Designing an antibody against a pyridoxamine 5'-phosphate oxidase domain protein

An acidic surface is a demanding thing to bind. Its carboxylates are well solvated, and a binder that covers them must replace the lost water with hydrogen bonds or positive charge while also fitting the nonpolar groups between them. Our target, a pyridoxamine 5'-phosphate oxidase N-terminal domain-containing protein, poses this problem at a site made mostly of loops.

The target sequence is: MIPESHIDIFEKESFAHFATVMPDGTPQVTPVWVGHENGEYVLLNSAYGRRKVKNVQRDPKVGVSVVDPDDPYRYVSVRGEAELVDEGAREHIDELARRYLDVDEYPYHDEELGGRVIIRIPAENVVTSG

The starting antibody Fv is: VH: QVQLQESGPGLVKPSETLSLTCTVSGFGLLLRANHWVRQAPGKGLEWLGVIELEAKTKYNTPFTSRLTISVDTSKNQFSLKLSSVTAADTAVYYCARRELGGLRHWGQGTLVTVSS VL: EIVLTQSPDFQSVTPKEKVTITCRASQSLSKYLHWYQQKPDQSPKLLIKHISESLSGIPSRFSGSGSGTDFTLTINSLEAEDAATYYCQQSKKIPLTFGQGTKLEIK

Here is the predicted structure of the unmutated complex.
């Protein structure tokens, strides 16, 4: 689980660095918006057809590093196997848009070619600092 | 601290394209929303558009046919192009960046005059 | 599009008095209402976000209140440096919109 001492990092405008495995075995690392489910899961949101989703479909091994935007020495690192979840993905990107865009719902629903998807990572291998 | 600076020509001829650049201090330009806002002399604030995560854009309705907002992440810059300008486009143009609600950070503004 | 209507458009004010500026929205805004101050020849400055959340460094005489469609910016004991134009702004929906502004001048 994500410790209570660091859960606040997942509840503010933090940017997660999300690592996935490319077809050639090298890591791809990109910044993404991040949330959590009851401290038990890290939740990301993307769309089918994106590289990070294709990578997870082939190889679910992932890593996430989230640094506190207010303290660069305070962070959480999570490793695990991601699950792709369709149910609730639209509502989840709306929730992230409220935090990161400060709008009531995600403004780009009509511009998406692929369906939205939750990338759900069990918070079982967690390292904290700070 | 985040700092924004507008740059570009202060005088543009009618029917031409107004082009401005905003340079943002720091990195991660597209991780936060980057806005253009203008203010005609003696008038109120008018939101023009935004570019944000994955270079997605939205434009205010009157500008959808004339406005392009783009980004150069290697220079940590985002830009505005407004085509087919008229005297009605004379304004101070601001770049602004959202953080933790509202437009937290603003450039100093640059006056663009549209005149023959 | 969400229209924001401020009242008054203009007010001549005396130092140390309480000033109230209102913003009425054409739709319910939830928390997505913000207030800005713009002094002559300066960029707008965010004062209050999400109705009532003051930014760090903003004088305590500024406060925001309201809900639904009706919102208020209050300056408790006006100072001469508060002579400026004040704008409300909504972020609930794209396009983002501003009120028309309220100009305060010192008598």
């Amino acid at each position: 689980m994500i410790p209570e001492s660091h859960i606040d990092i997942f509840e503010k405008e933090s940017f997660a660095h999300f690592a996935t495995v490319m077809p050639d075995g090298t890591p791809q690392v990109t910044p993404v918006w991040v949330g959590h489910e009851n401290g038990e899961y890290v939740l990301l949101n993307s769309a089918y057809g994106r590289r990070k989703v294709k990578n997870v479909q082939r190889d679910p091994k992932v890593g996430v590093s989230v640094v506190d935007p207010d303290d660069p020495y305070r962070y959480v690192s999570v490793r695990g196997e991601a699950e792709l979840v369709d149910e609730g993905a639209r509502e989840h990107i709306d929730e992230l848009a409220r935090r990161y865009l400060d709008v009531d719902e995600y403004p780009y629903h009509d511009e998406e070619l692929g369906g939205r998807v939750i990338i759900r990572i069990p918070a079982e291998n967690v390292v904290t600092s700070g | 601290q985040v700092q924004l600076q507008e740059s570009g020509p202060g005088l543009v001829k009618p029917s031409e394209t107004l082009s401005l650049t905003c340079t943002v201090s720091g990195f991660g330009l597209l991780l936060r929303a980057n806005h253009w806002v203008r203010q005609a002399p003696g008038k109120g604030l008018e939101w023009l558009g935004v570019i944000e995560l994955e270079a997605k854009t939205k434009y205010n309705t009157p500008f959808t046919s004339r406005l392009t907002i783009s980004v150069d992440t290697s220079k940590n810059q985002f830009s505005l192009k407004l085509s087919s300008v008229t005297a009605a486009d004379t304004a101070v143009y601001y770049c602004a960046r959202r953080e933790l609600g509202g437009l937290r950070h603003w450039g100093q503004g640059t006056l663009v005059t549209v005149s023959s | 599009e969400i229209v924001l209507t401020q009242s008054p458009d203009f007010q001549s004010v005396t130092p140390k008095e309480k000033v109230t500026i209102t913003c009425r929205a054409s739709q319910s805004l939830s928390k997505y209402l913000h207030w800005y101050q713009q002094k002559p020849d300066q960029s707008p400055k965010l004062l209050i976000k999400h109705i009532s959340e003051s930014l760090s460094g903003i004088p305590s005489r500024f406060s925001g209140s309201g809900s639904g469609t009706d919102f208020t910016l209050t300056i408790n004991s006006l100072e001469a440096e508060d002579a400026a134009t004040y704008y409300c702004q909504q972020s609930k929906k794209i396009p983002l919109t501003f009120g028309q502004g309220t100009k305060l001048e010192i008598k």

HC and LC mark the binder's heavy and light chains, each numbered sequentially. Every verdict on binding comes from computation, as does every structure, and nothing is measured. Each mutant is compared with the parent sequence, the best design so far.

Mutant 1 changes E to D at HC position 52 and R to G at HC position 98. It is predicted to underperform the parent sequence. In the parent, HC E52 lies against target L101 and Y108 and hydrogen bonds to the latter. HC R98 forms a salt bridge with target E13, bonds to the backbone of Y100, and touches L101 and D102. The mutant cannot be placed reliably, but glycine could supply none of these side-chain interactions.

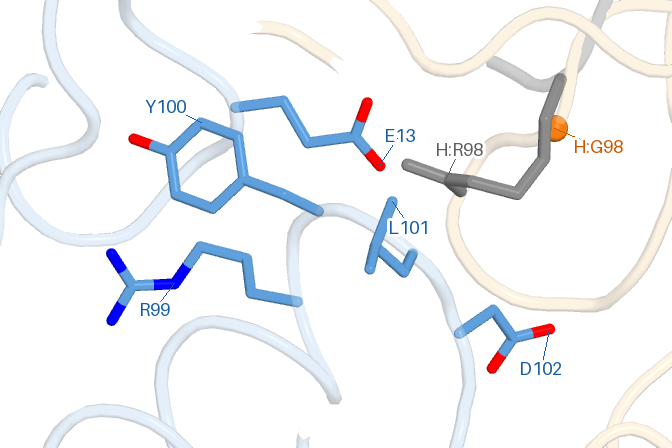
R to G at HC position 98, with the old side chain gray, the new residue orange, and target residues including E13, Y100 and D102 blue. Dashes in these pictures mark polar contacts in a single prediction; the text counts only contacts that most of the models share.

Mutant 2, K to D at HC position 56 with Y to F at LC position 32, leaves a much weaker predicted binder. HC K56 normally pairs with target E112, although it sits near target R50, and LC Y32 covers target residues 102 to 104. The new geometry is uncertain, so repulsion from E112 and loss of the tyrosine hydroxyl are both possible causes.

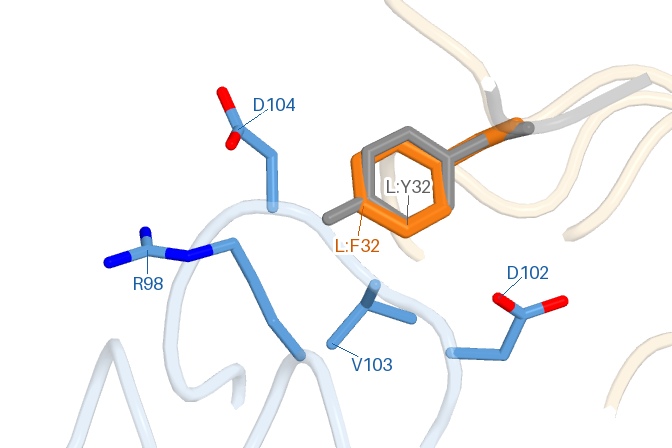
Y to F at LC position 32, beside target D102, V103 and D104.

Mutant 3 changes G to R at HC position 101 and G to S at HC position 102. The model reports severely impaired binding. Both CDR-H3 glycines only graze target D102. With no dependable mutant structure, we can only infer that the loop needs their small size or backbone freedom.

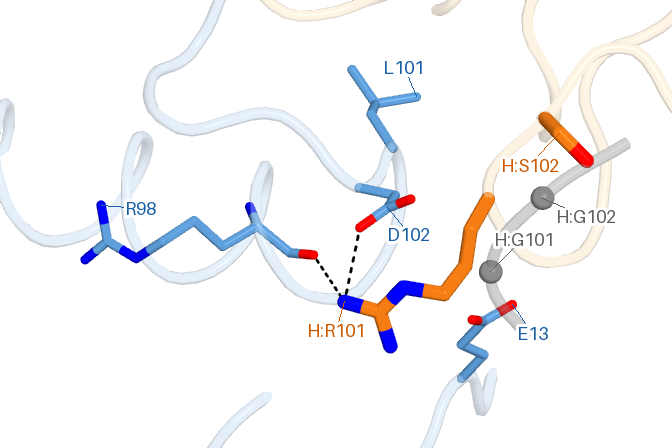
G to R at HC position 101 and G to S at HC position 102, near target E13 and D102.

Mutant 4, E to Y at HC position 52 with S to D at LC position 91, seems to diminish predicted affinity sharply. LC S91 ordinarily hydrogen bonds to both the backbone and side chain of target D102. No clear binding mode emerges, but aspartate would plausibly set acid against acid, and the tyrosine may crowd target Y108.

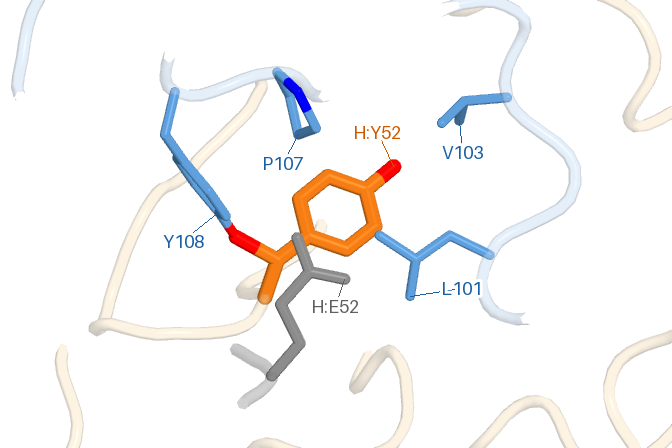
E to Y at HC position 52, beside target L101 and Y108.

Mutant 5 changes R to Y at HC position 32 and R to G at HC position 98. By prediction, it likely binds more loosely than the parent sequence. Both arginines form salt bridges with target E13. The mutant's placement is unresolved, though that glutamate presumably loses both partners.

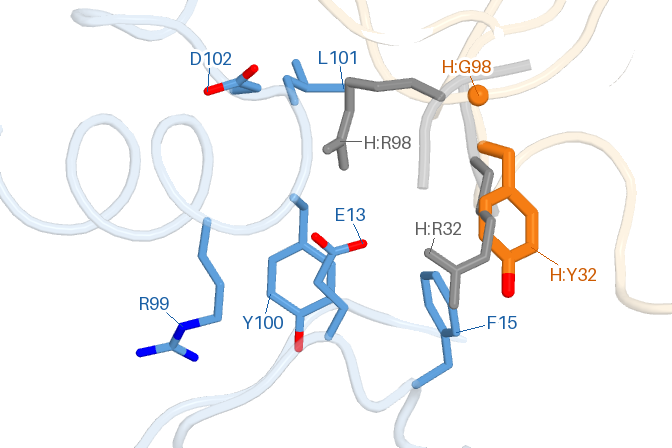
R to Y at HC position 32 and R to G at HC position 98, near target E13, F15 and Y100.

Mutant 6 combines E to D at HC position 52 with R to A at HC position 98. Think of it as a predicted downgrade. HC D52 still touches target Y108 but loses the hydrogen bond and the contact with L101, while HC A98 makes no lasting contact. Both side chains appear too short to do the old jobs.

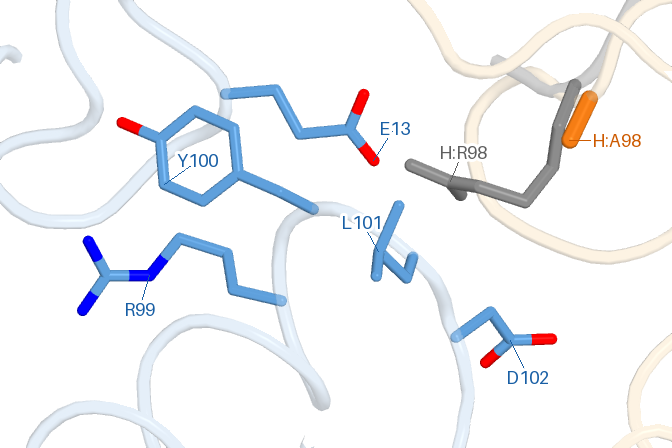
R to A at HC position 98, near target E13, Y100 and D102.

Mutant 7, with E to R at HC position 99 and Y to K at LC position 32, is expected to underperform the parent sequence. HC E99 only brushes target E13, whereas LC Y32 rests on target D102, V103 and D104. The new contacts are unclear, but adding positive charge is evidently no guarantee, even on an acidic surface.

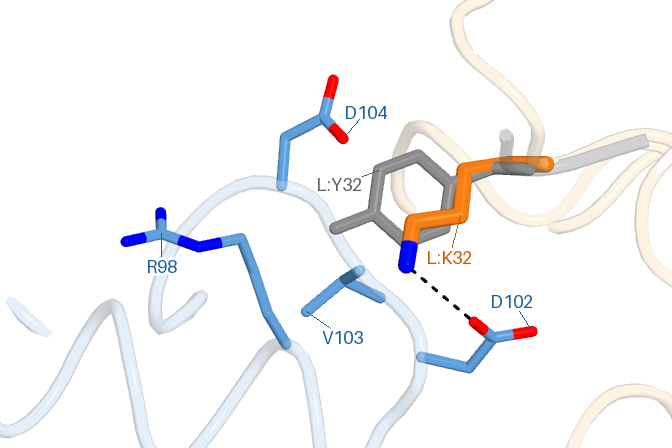
Y to K at LC position 32, beside target D102, V103 and D104.

Mutant 8, E to L at HC position 52 with L to Q at HC position 100, leaves a stronger predicted binder. HC L52 gives up the hydrogen bond to target Y108 but still fits against L101 and Y108, perhaps sparing the cost of burying a charge. HC Q100 loses its packing against target E13 and keeps the backbone hydrogen bond. Either mutation could be responsible, and both enter the parent sequence.

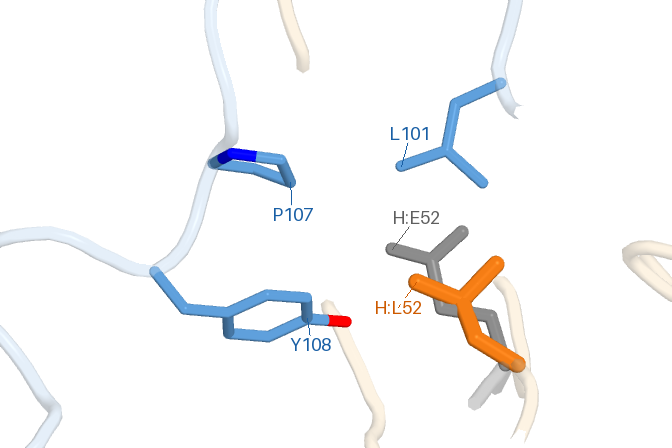
E to L at HC position 52, beside target L101, P107 and Y108.

Mutant 9 changes K to R at HC position 58 and S to Y at LC position 91. Modelled binding is greatly impaired. In the parent, HC K58 lies along target P107 and Y108, bonds to the P107 backbone and pairs with E111. The mutant complex is too uncertain to read, but arginine may upset that fit, or tyrosine may lack room beside target D102.

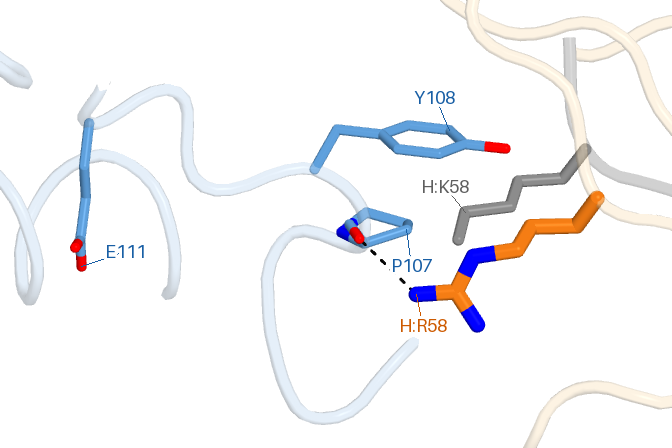
K to R at HC position 58, beside target P107, Y108 and E111.

Mutant 10, R to Q at HC position 32 with I to G at LC position 94, seems to enhance predicted affinity. HC Q32 trades the salt bridge with target E13 for packing against F15, and LC G94 lets go of target P107. Meanwhile target D102 gains a salt bridge from HC R98 and packing from LC S91, while its side chain loses hydrogen bonds from LC H34 and S91. This rearrangement may outweigh the losses. Both mutations are carried forward.

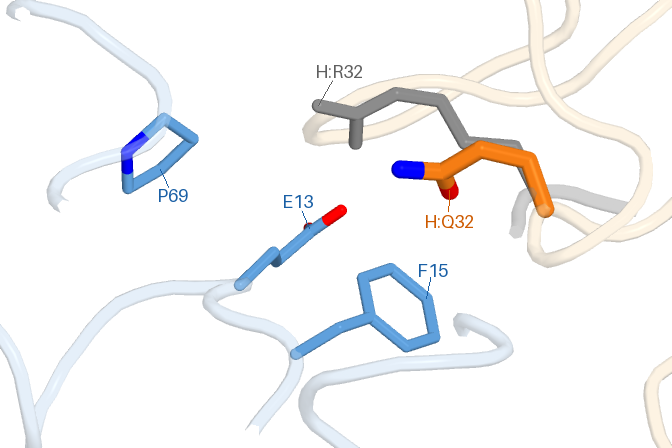
R to Q at HC position 32, near target E13, F15 and P69.

Mutant 11 changes L to F at HC position 31 and R to K at HC position 98. Regard it as a step down in computed binding. HC F31 meets target F15 and P31, as leucine does. HC K98 keeps the salt bridge to target E13 but loses the one to D102, the backbone bond to R99 and the packing on Y100. Although LC H34 and S91 regain their bonds to target D102, lysine seems unable to span as many partners as arginine's broad guanidinium group.

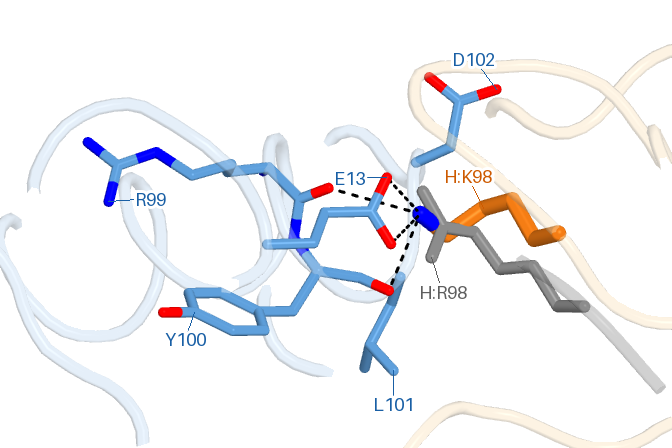
R to K at HC position 98, near target E13, R99 and D102.

Mutant 12, R to K at HC position 98 with G to Y at HC position 101, leaves a far weaker binder in the model. HC Y101 now presses on target D102, which loses its salt bridge from HC position 98 and its bond to the HC G102 backbone, while regaining bonds from LC H34 and S91. HC K58 also stops packing against target P107. The ring may be displacing the loop.

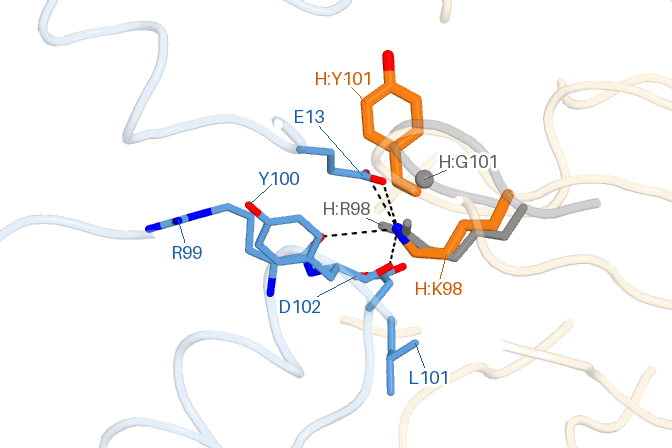
R to K at HC position 98 and G to Y at HC position 101, near target E13 and D102.

Mutant 13 changes G to Y at HC position 101 and S to N at LC position 91. The prediction is that it likely binds much more loosely than the parent sequence. Both original residues are small and adjoin target D102. Crowding is a reasonable guess, with no trustworthy structure to confirm it.

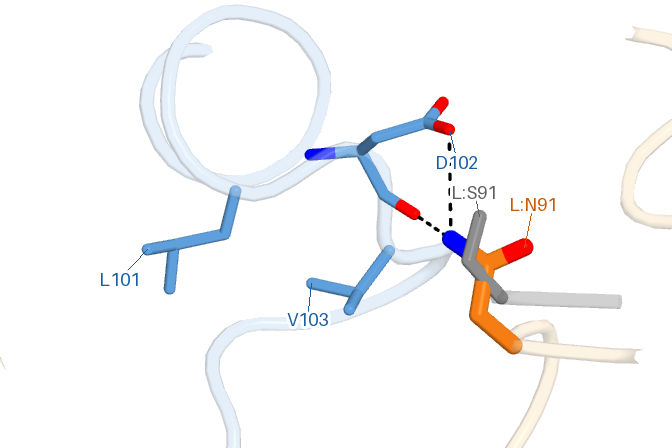
S to N at LC position 91, beside target L101, D102 and V103.

Mutant 14 combines L to F at HC position 31 with G to S at HC position 102. Think of it as a large predicted downgrade. The HC G102 backbone hydrogen bonds to target D102 in the parent, and serine might disfavor the required conformation. The mutant's arrangement is unsettled, however, and the phenylalanine may contribute.

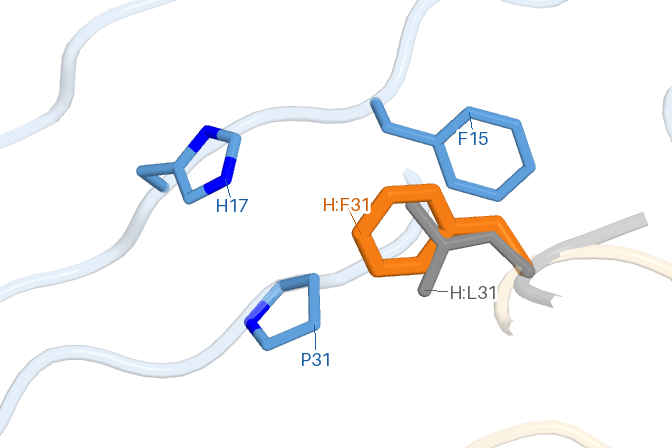
L to F at HC position 31, beside target F15, H17 and P31.

Mutant 15, with Y to N at LC position 32 and P to T at LC position 95, is predicted to outbind the parent sequence. LC N32 stays against target D102, releases V103 and hydrogen bonds to D104. Target D104 also gains a hydrogen bond from LC S30 and a salt bridge from LC K92, suggesting that polar partners suit it better than a ring. LC position 95 makes no stable contact before or after, but removing proline could relax CDR-L3. Both mutations join the parent sequence.

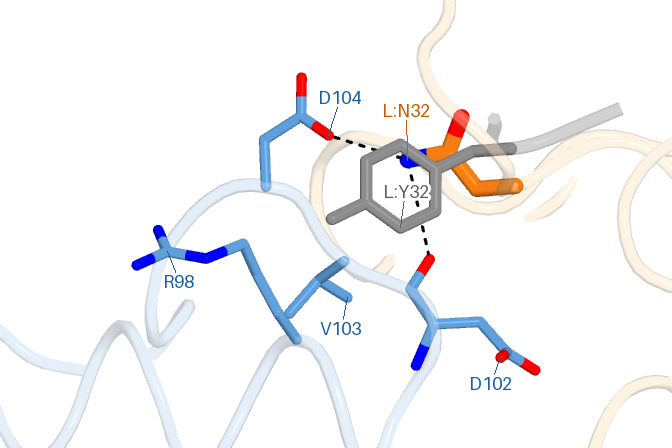
Y to N at LC position 32, beside target D102, V103 and D104.

Mutant 16, V to Y at HC position 50 with H to R at LC position 34, leaves about an equally good predicted binder. HC Y50, like the valine, only skims the target. LC R34 adds a salt bridge to target D102, and the HC G101 backbone bonds to target E13. Yet D102 loses its packing with HC R98 and its bond to HC G102, so gains and losses may cancel. Neither mutation is kept.

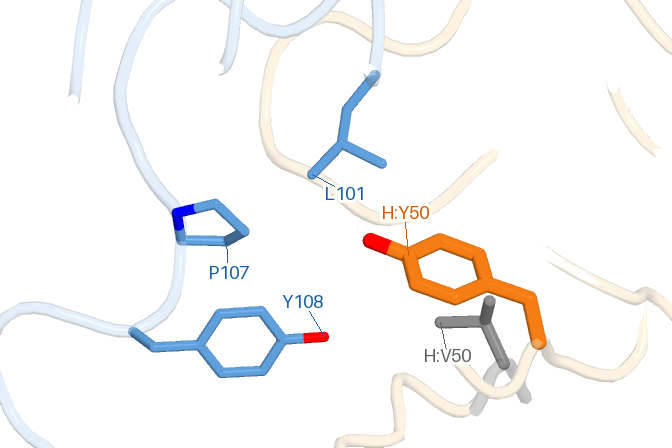
V to Y at HC position 50, near target L101, P107 and Y108.

Mutant 17 changes R to K at HC position 98 and S to T at LC position 91. The model gives impaired binding. LC T91 preserves serine's contacts, and HC K98 keeps both salt bridges but loses the backbone bond to target R99 and the packing on Y100. Charge alone may therefore not replace arginine, although threonine's extra methyl could also matter.

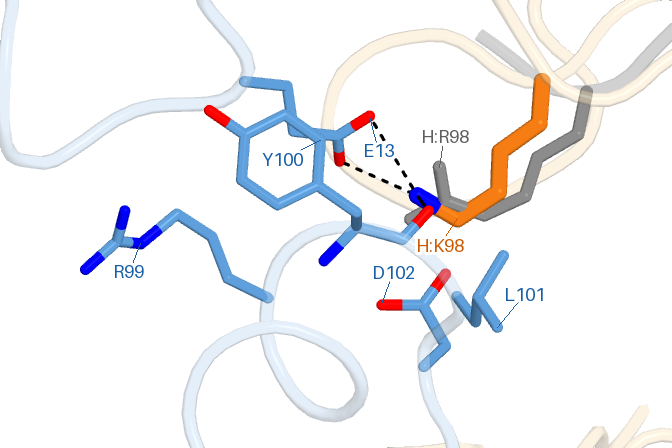
R to K at HC position 98, near target E13, R99, Y100 and D102.

The best design overall is mutant 15, which carries HC Q32, L52 and Q100 with LC N32, G94 and T95. It is predicted to bind far better than the start, through a confidently modelled interface.

Its sequence is: VH: QVQLQESGPGLVKPSETLSLTCTVSGFGLLLQANHWVRQAPGKGLEWLGVILLEAKTKYNTPFTSRLTISVDTSKNQFSLKLSSVTAADTAVYYCARREQGGLRHWGQGTLVTVSS VL: EIVLTQSPDFQSVTPKEKVTITCRASQSLSKNLHWYQQKPDQSPKLLIKHISESLSGIPSRFSGSGSGTDFTLTINSLEAEDAATYYCQQSKKGTLTFGQGTKLEIK

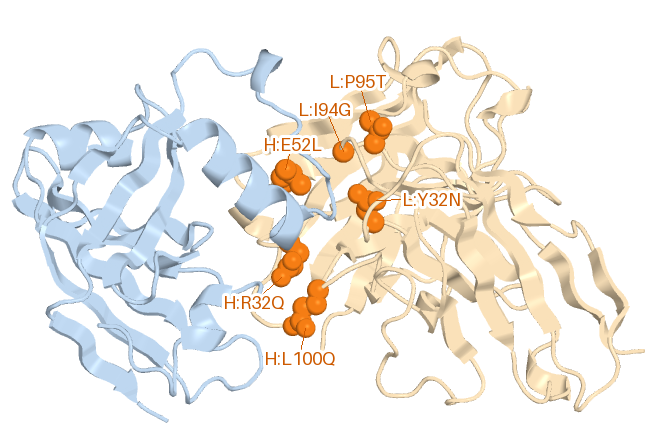
The whole final complex, with the target pale blue, the binder pale orange, and side chains that differ from the start as orange spheres.

The predictions favor a binder that gives the target's acids well-placed partners. Arginine at HC position 98 is central, bridging target E13 and D102 while bonding to the neighboring backbone. Around target D102, the preferred residues are glycine at HC positions 101 and 102 and serine at LC position 91, with LC H50 adding a hydrogen bond. Polar LC S30, N32 and K92 serve target D104, and HC Q100 reaches target D70. HC K56 and K58 pair with target E112 and E111, and HC E54 with target R50 and K52. The nonpolar patches take leucines, with HC L31 on target F15 and P31, and HC L52 on target L101 and Y108.

Because the mutations come in pairs, preferences at single positions remain inferences. With that caution, the predictions argue against replacing HC R98, enlarging the small residues around target D102, facing the target's acids with more acid, or counting on extra positive charge alone.